# Designing a nanobody against thioredoxin

The target is thioredoxin from Actinomycetota: MITLTTENFEEQVLKSDQPVLVDFWAEWCGPCRMVAPVLEQIEAERGLTIGKLNTDENPEIMAKYGVMGIPTLILFENGEPVKRVVGAKPKRLLESDLGLV

The starting nanobody, numbered sequentially along its chain: EVQLVESGGGLVQPGGSLRLSCAASDYTISRLNMGWYRQAPGKGREFVAAIYVTGLTGYADSVKGRFTISRDNSKNTVYLQMNSLRAEDTAVYYCAAARSIYSFGEYWGQGTQVTVSS

Modelled complex:
């Protein structure tokens, strides 16, 4: 997974020519740790580009996309948010909510 | 449980202004992250603006410079000042709140209609 920051977000996500799933997380978020291995499986199985954005370190990106609870997953296509999933969910539900099945 | 009630929607001419209010009850807004989202017919819900407990604000690119989010803790109310309104701002506007970025559970109002038409 890519480590996303305020400095690289435009290049890695907004200018990407492929879909990018962004995981909004923080160190003290227990449910964020539960979702991480699920995202590793999805990345490995589907070749989906996945990035992680620490909301404590990058609050401006969090605010730009209205992230009010973590974990939040936002799927970007052509630089635009197209799907949003709030909360830790089992892999099957995550894939369904993101339109990957 | 946090209860949210939106008001201030209505019909307004292009270029006009409108102020939406979101009154909270059963919880003080000084401890809430709050925001506005909107949904036009046939479209998904779109982020508009947020104000965080820390005072940080965020805006969608489509409204930045025209809309201002603010809060009045004495009235337990969040406002969305909408200036230079355009037809594409026509939507149902929803107030949302969360107790902490580290927890789930967004609370939503029932929405207020904003229509920008000549």

All structures and changes in binding here are computed, reflecting how a structure prediction model rates each variant's interface, and none is measured.

## Mutant 1: T57I

Thr57, in the binder's CDR2, only grazes Ala63 on a target helix. The predicted effect of isoleucine here is positive, and T57I enters the baseline, the best design so far. Ile57 makes the same faint contact, while the binder's Ile101 loses target Gly69. These contacts do not explain the gain.

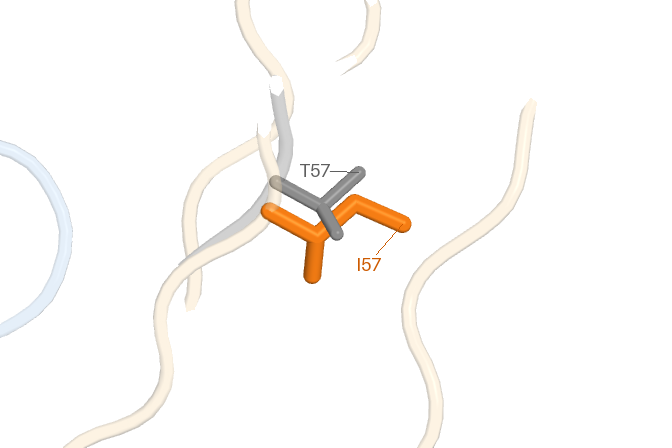
Close-up of T57I, with the old side chain gray and the new one orange; target residues, otherwise blue, are too distant to be drawn. Only one of the repeated predictions is pictured each time, with dashes for its possible hydrogen bonds; the text goes by what most predictions agree on, which may be fewer bonds.

## Mutant 2: S100G

Ser100, in CDR3, brushes Met68 in a target loop. With glycine, the nanobody is predicted to bind worse, so serine stays. Gly100 still brushes Met68 and the binder's Tyr52 gains target Val67, but Ile101 comes away from Met68. Glycine's flexibility may loosen this part of CDR3.

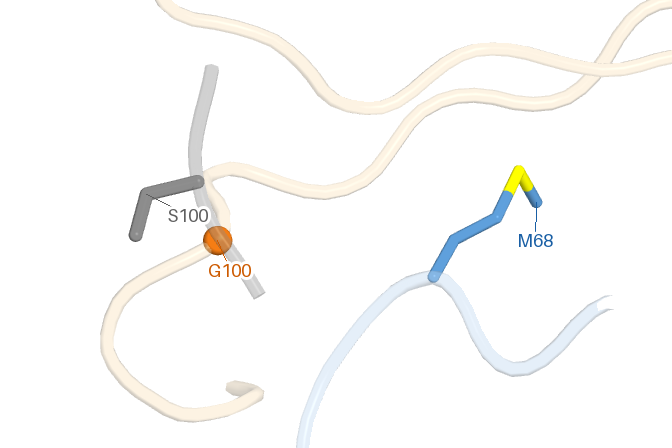
S100G beside target Met68.

## Mutant 3: G35F, Y59H, A98F

Gly35 in CDR1 lies at the edge of target Met68, and Ala98 in CDR3 rests against it. Tyr59 in CDR2 lightly touches target Ala63 and Lys64. This mutant is expected to be a weaker binder and is dropped.

Phe35 covers target Gly66, Val67 and Met68, Phe98 meets Met68 and Gly69, and the binder's Trp108 also reaches Met68. His59 only skims Lys64. More contact need not mean a better fit: two new rings may crowd the loop, though no substitution is tested separately.

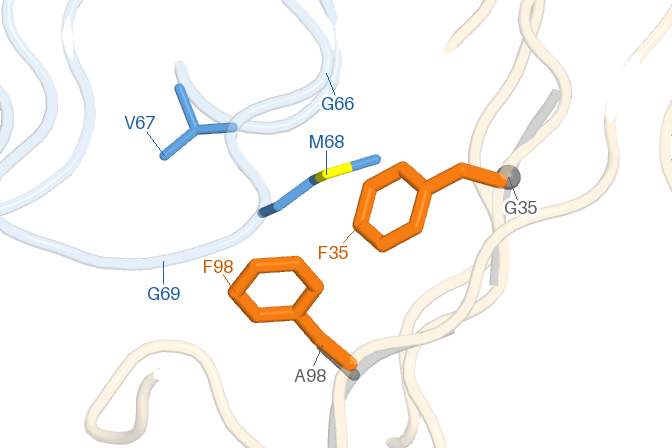
G35F and A98F with target Gly66, Val67, Met68 and Gly69.

## Mutant 4: I101W

Ile101, in CDR3, nestles against target Met62, Met68 and Ile70, and forms a backbone-to-backbone hydrogen bond with Ile70. Tryptophan is predicted to be very harmful, and the baseline stands.

Trp101 trades all of this for target Trp28. The binder's Tyr102 loses Ala26, Ile70 and its hydrogen bond to Asp56, although Asn33 gains a bond to the Met68 backbone and Tyr52 meets Val67. The large ring probably cannot fit isoleucine's niche and displaces its neighbour too.

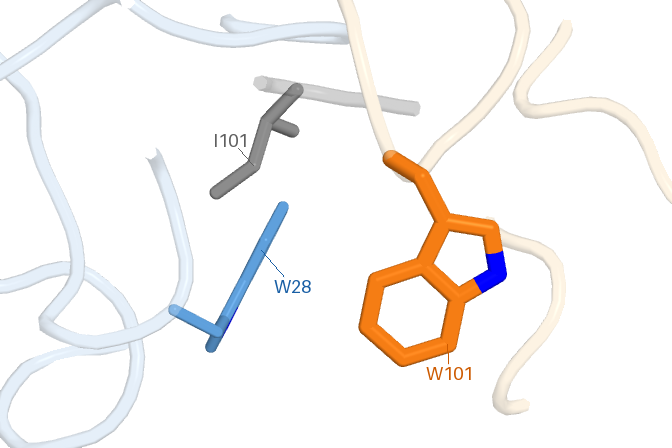
I101W with target Trp28, the old binder laid onto the new pose.

## Mutant 5: F104Y

Phe104, in CDR3, contacts target Pro31, Pro71 and Gly87. By the model, the tyrosine mutant is more likely to bind, and it becomes the baseline. Yet Tyr104 has no consistent contact with the target. Its hydroxyl may suit a more exposed position, but the contacts leave the improvement unexplained.

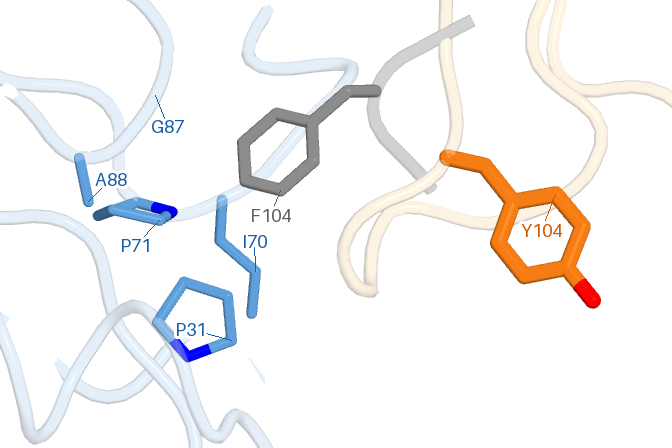
F104Y with target Pro31, Ile70, Pro71, Gly87 and Ala88.

## Mutant 6: S103P

Ser103, in CDR3, makes no lasting contact with the target. The predicted effect of proline is negative, so it is not kept.

Pro103 makes none either, but the binder repositions. Its Asn33 meets target Met68 and bonds to that backbone, and Tyr52 bonds to the Met62 backbone. Meanwhile Ile101 loses Met62, Met68 and its hydrogen bond with Ile70. Proline restricts backbone geometry, perhaps in a way that pulls Ile101 from its seat.

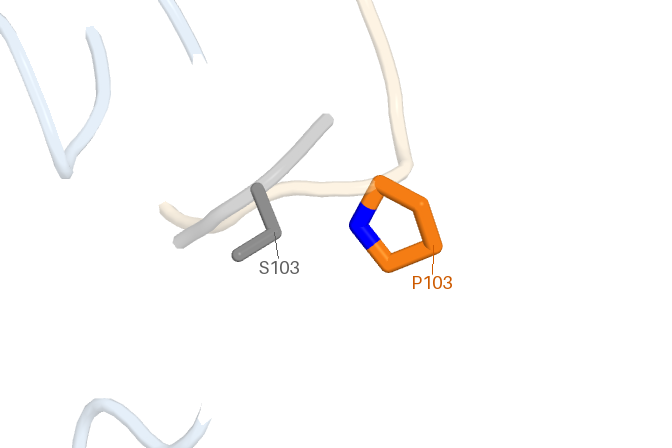
S103P, the old binder laid onto the new pose, with no target residue near enough to draw.

## Mutant 7: T28P, R31S, S103P

The same proline now comes with substitutions at Thr28 and Arg31 in the binder's CDR1. None of the three original residues holds the target. The mutant is predicted to bind worse than the baseline and is set aside.

The new residues also stay clear of the target. The binder moves, with the same gains and losses as under S103P alone, suggesting that proline drives the rearrangement.

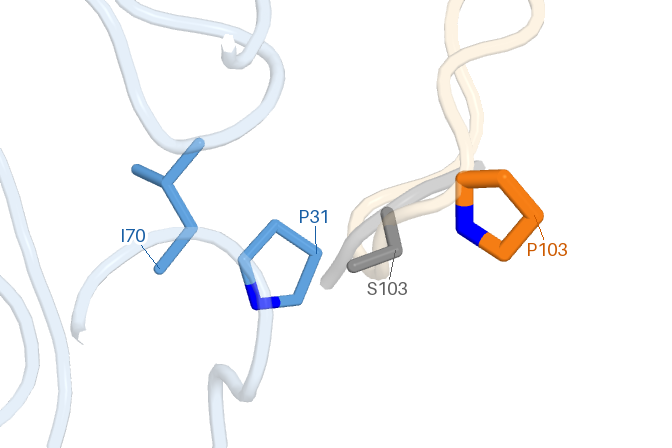
S103P with target Pro31 and Ile70.

## Mutant 8: S100A, I101Y, S103P

In CDR3, Ser100 grazes target Met68, Ile101 holds Met62, Met68 and Ile70, and Ser103 is free of the target. The triple mutant is expected to be a stronger binder, and all three substitutions join the baseline.

Ala100 has no regular partner. Tyr101 lies against target Trp28, and Pro103 against Trp28, Cys29 and Pro31, at thioredoxin's active site. The binder's Tyr102 gives up close contact with Ala26, Trp28 and Cys29. Elsewhere, its Asn33 meets Met68, Tyr37 hydrogen-bonds to Arg84, and Tyr52 bonds to the Met62 backbone.

Proline may suit a loop that no longer depends on Ile101, offering a rigid, nonpolar ring to a nonpolar patch. The credit belongs to the combination.

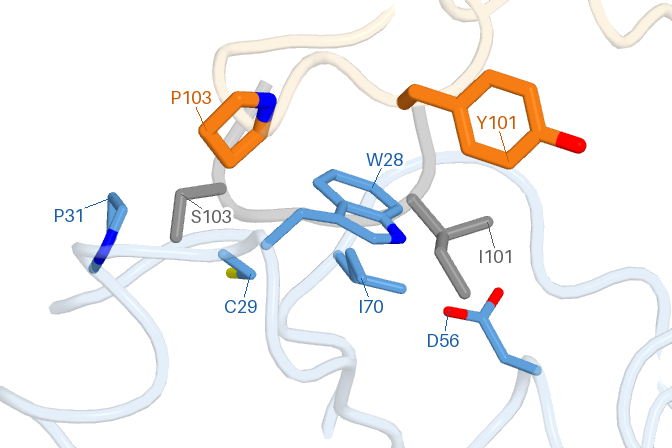
I101Y and S103P with target Trp28, Cys29, Pro31, Asp56 and Ile70, the old binder laid onto the new pose.

## Mutant 9: Y102H

Tyr102 in CDR3 now only skims target Trp28. Histidine is predicted to be harmless, with no clear benefit, so tyrosine remains.

His102 has no stable contact. The binder's Pro103 exchanges Cys29 and Pro31 for Ile70, including a backbone hydrogen bond, and Tyr104 replaces Tyr101 against Trp28. These exchanges seem to cancel out.

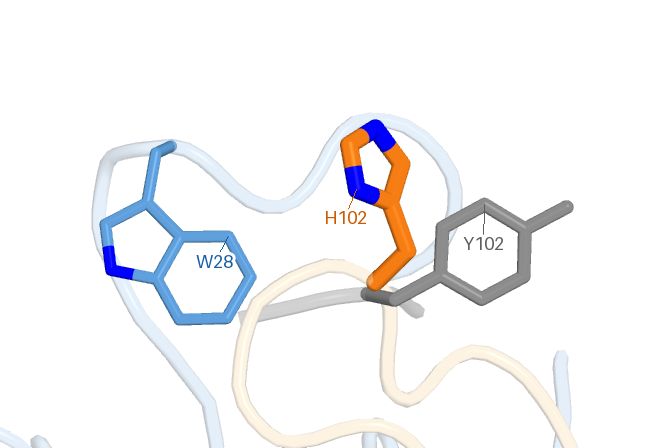
Y102H next to target Trp28.

## Mutant 10: L56G

Leu56, in CDR2, leans on Pro59 and Ala63 of a target helix. The glycine mutant is predicted to bind far worse and is discarded.

Gly56 loses both contacts. Further away, the binder's Pro103 leaves Cys29, and Glu106 loses its contact and hydrogen bond with Gly69. Leucine probably supplies a hydrophobic anchor that steadies the whole interface.

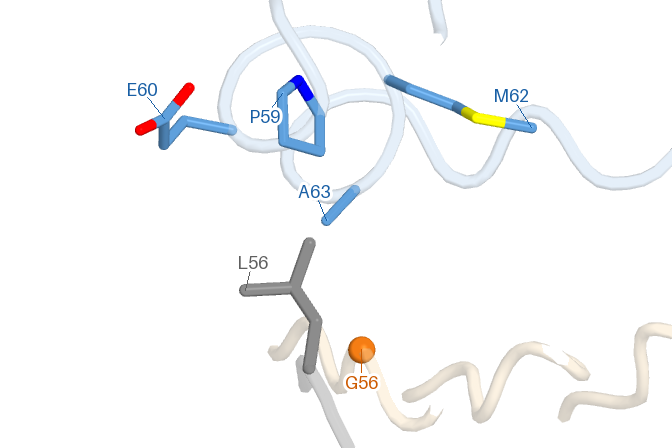
L56G with target Pro59, Glu60, Met62 and Ala63.

## Mutant 11: Y104R

In the present baseline, Tyr104 of CDR3 rests on target Pro31. Arginine makes the nanobody less likely to bind, by the model, so tyrosine is retained. Arg104 finds no steady partner, and the binder's Glu106 loses close contact with Gly69. An aromatic ring probably suits proline's nonpolar surface better than a flexible, charged chain does.

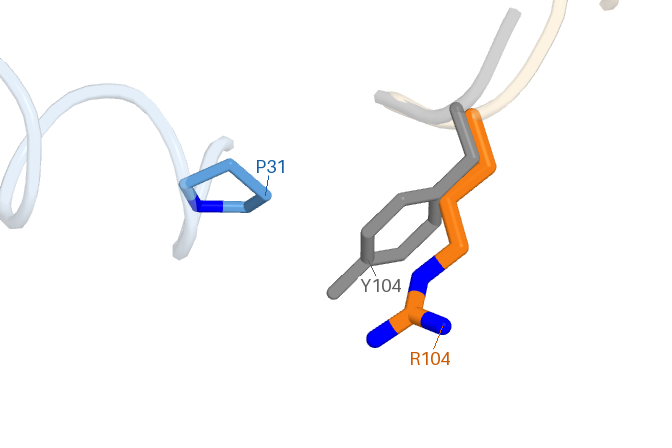
Y104R near target Pro31.

## Mutant 12: G58D, Y59M, E106K

In CDR2, Gly58 brushes target Ala63, and Tyr59 brushes Ala63 and Lys64. Glu106, in CDR3, touches target Gly69 and Val86, hydrogen-bonds to the Gly69 backbone and forms a salt bridge with Arg84. The predicted effect is strongly negative, and the baseline is unchanged.

The model cannot place this mutant reliably, so its contacts are unknown. Lysine would set a positive charge beside Arg84, a plausible cause, but the CDR2 substitutions may contribute.

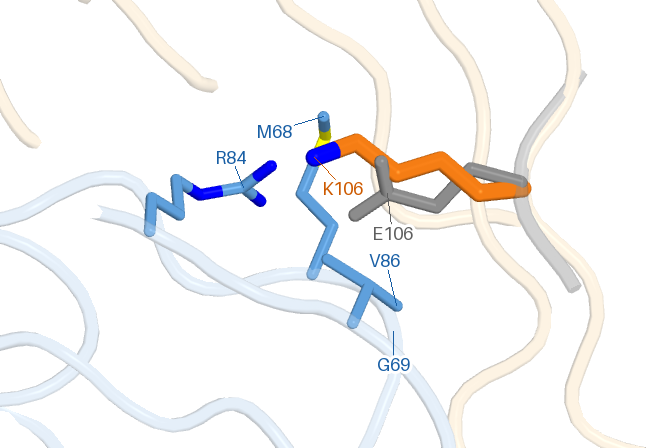
E106K with target Met68, Gly69, Arg84 and Val86, the mutant laid onto the earlier design's pose.

## Mutant 13: Y52N

Tyr52, in CDR2, sits against target Met62, Ala63 and Val67 and hydrogen-bonds to the backbones of Met62 and Val67. With asparagine, the nanobody is expected to be a much weaker binder, so Tyr52 stays. No trustworthy binding arrangement emerges. Asparagine can form hydrogen bonds, but probably lacks the reach and surface to span helix and loop.

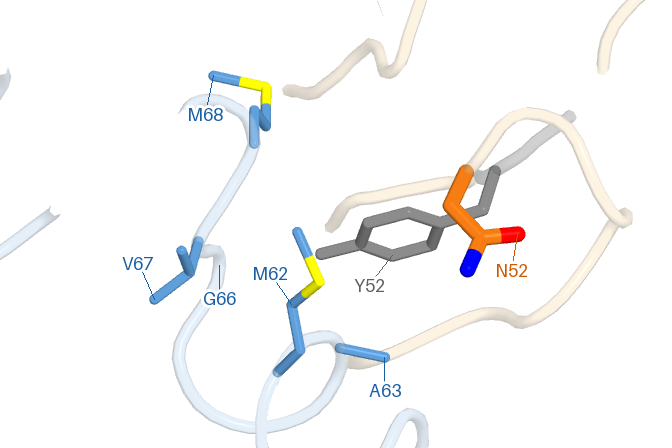
Y52N with target Met62, Ala63, Gly66, Val67 and Met68.

## Mutant 14: M34W, Y101W, P103E

Met34 in CDR1 grazes target Met68. In CDR3, Tyr101 contacts target Trp28, and Pro103 contacts Trp28, Cys29 and Pro31. Together the substitutions are predicted to be very harmful, and none is kept.

The binder settles differently. Trp34 still only grazes Met68, Trp101 moves to Pro31, and Glu103 has no consistent partner. The binder's Tyr104 loses Pro31, and Glu106 loses Gly69. Extra bulk and a charge near the nonpolar patch could each be responsible.

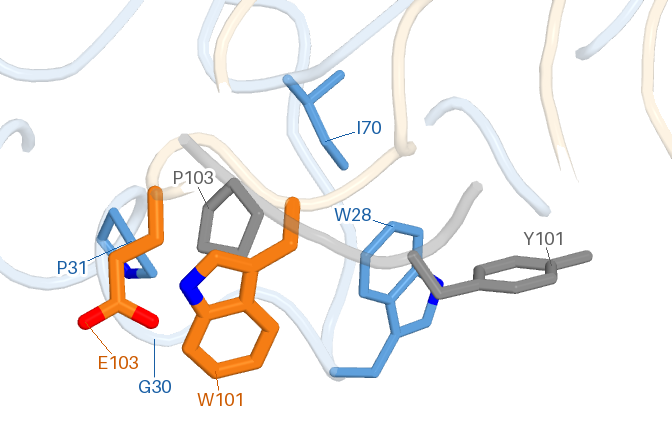
Y101W and P103E with target Trp28, Gly30, Pro31 and Ile70, the old binder laid onto the new pose.

## Mutant 15: N33Y

Asn33, in CDR1, lies against target Met68. The tyrosine mutant is far less likely to bind, by the model, and is dropped. Its position on the target is too uncertain to give contacts. There may simply be no room for a large ring so close to the Met68 loop.

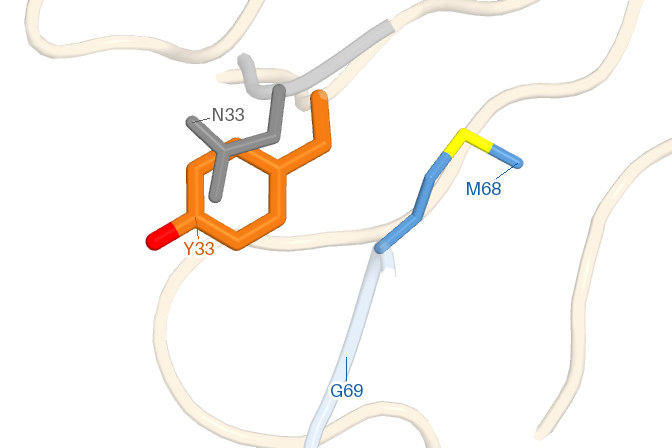
N33Y with target Met68 and Gly69.

## Mutant 16: Y101S, Y102G, P103S

These three CDR3 residues face target Trp28: Tyr101 closely, Tyr102 lightly, and Pro103 while also touching Cys29 and Pro31. The mutant is predicted to bind worse, so the baseline holds.

All three replacements merely skim Trp28, with Ser103 also grazing Ile70, and the binder's Glu106 loses close contact with Gly69. Removing three rings probably costs both nonpolar surface and loop rigidity.

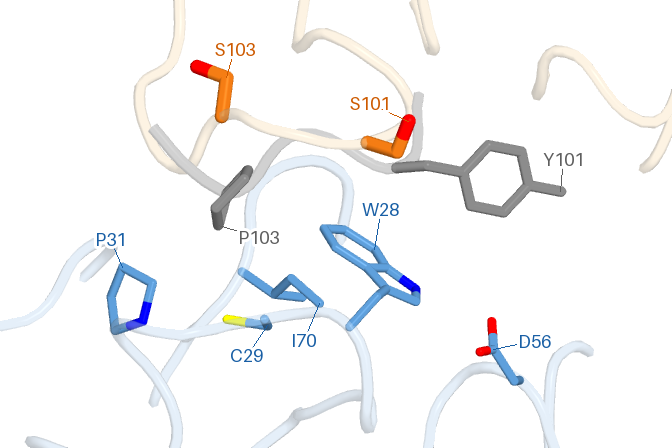
Y101S and P103S with target Trp28, Cys29, Pro31, Asp56 and Ile70.

## Mutant 17: P103D

Here Pro103, the CDR3 residue against target Trp28, Cys29 and Pro31, changes alone. Aspartate is predicted to be harmful, and proline stays. Asp103 only brushes Trp28 and Ile70. A carboxylate likely gains too little from these nonpolar neighbours to repay the loss of surrounding water.

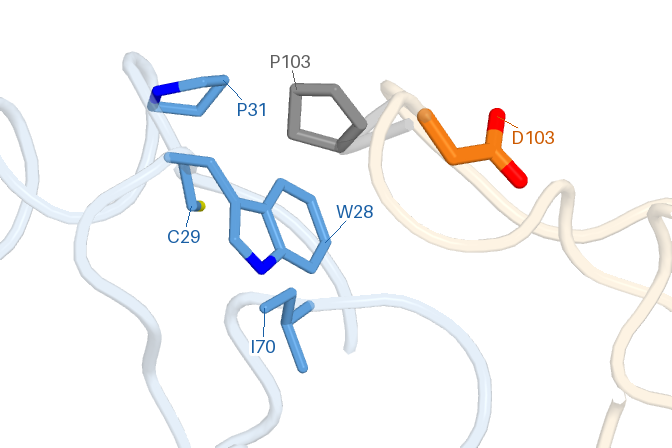
P103D with target Trp28, Cys29, Pro31 and Ile70.

## What this target wants from a binder

The best design is mutant 8, carrying T57I, S100A, I101Y, S103P and F104Y. It has a confidently modelled interface and is predicted to bind far better than the start.

Its sequence is: EVQLVESGGGLVQPGGSLRLSCAASDYTISRLNMGWYRQAPGKGREFVAAIYVTGLIGYADSVKGRFTISRDNSKNTVYLQMNSLRAEDTAVYYCAAARAYYPYGEYWGQGTQVTVSS

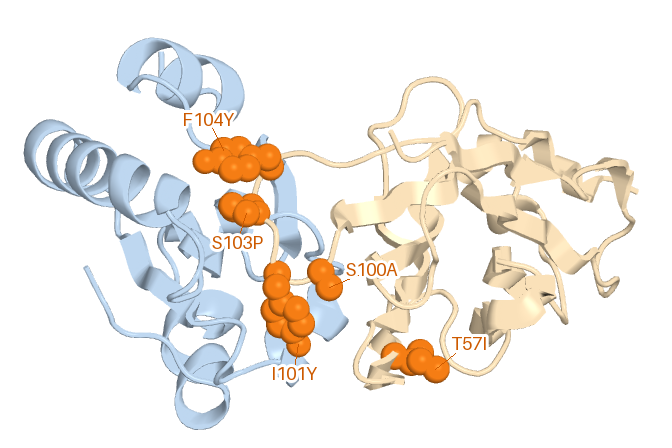
The final complex, target pale blue and binder pale orange, with side chains that differ from the start as orange spheres.

Along the target's helix and adjoining loop, from Pro59 to Val67, the predictions favor a hydrophobic leucine at binder position 56 and a tyrosine at 52 that combines broad contact with backbone hydrogen bonds. Framework Phe47 covers target Lys64, Tyr65 and Gly66, while Tyr37 bonds to the Gly66 backbone and Arg84, though neither was varied. Ile57 is favored for unclear reasons.

Against target Met68, they favor compact residues, the binder's Asn33 and Ala98. Against target Trp28, Cys29 and Pro31, they favor rings: Tyr101, Pro103 and Tyr104, with proline helping only alongside Ala100 and Tyr101. Position 102 tolerates histidine. An acidic residue at 106 complements target Arg84, although that pairing was never tested alone.

The predictions argue against shrinking positions 52 and 56, adding bulk around Met68, placing glycine at 100 or tryptophan at 101, and putting charges at 103 or 104.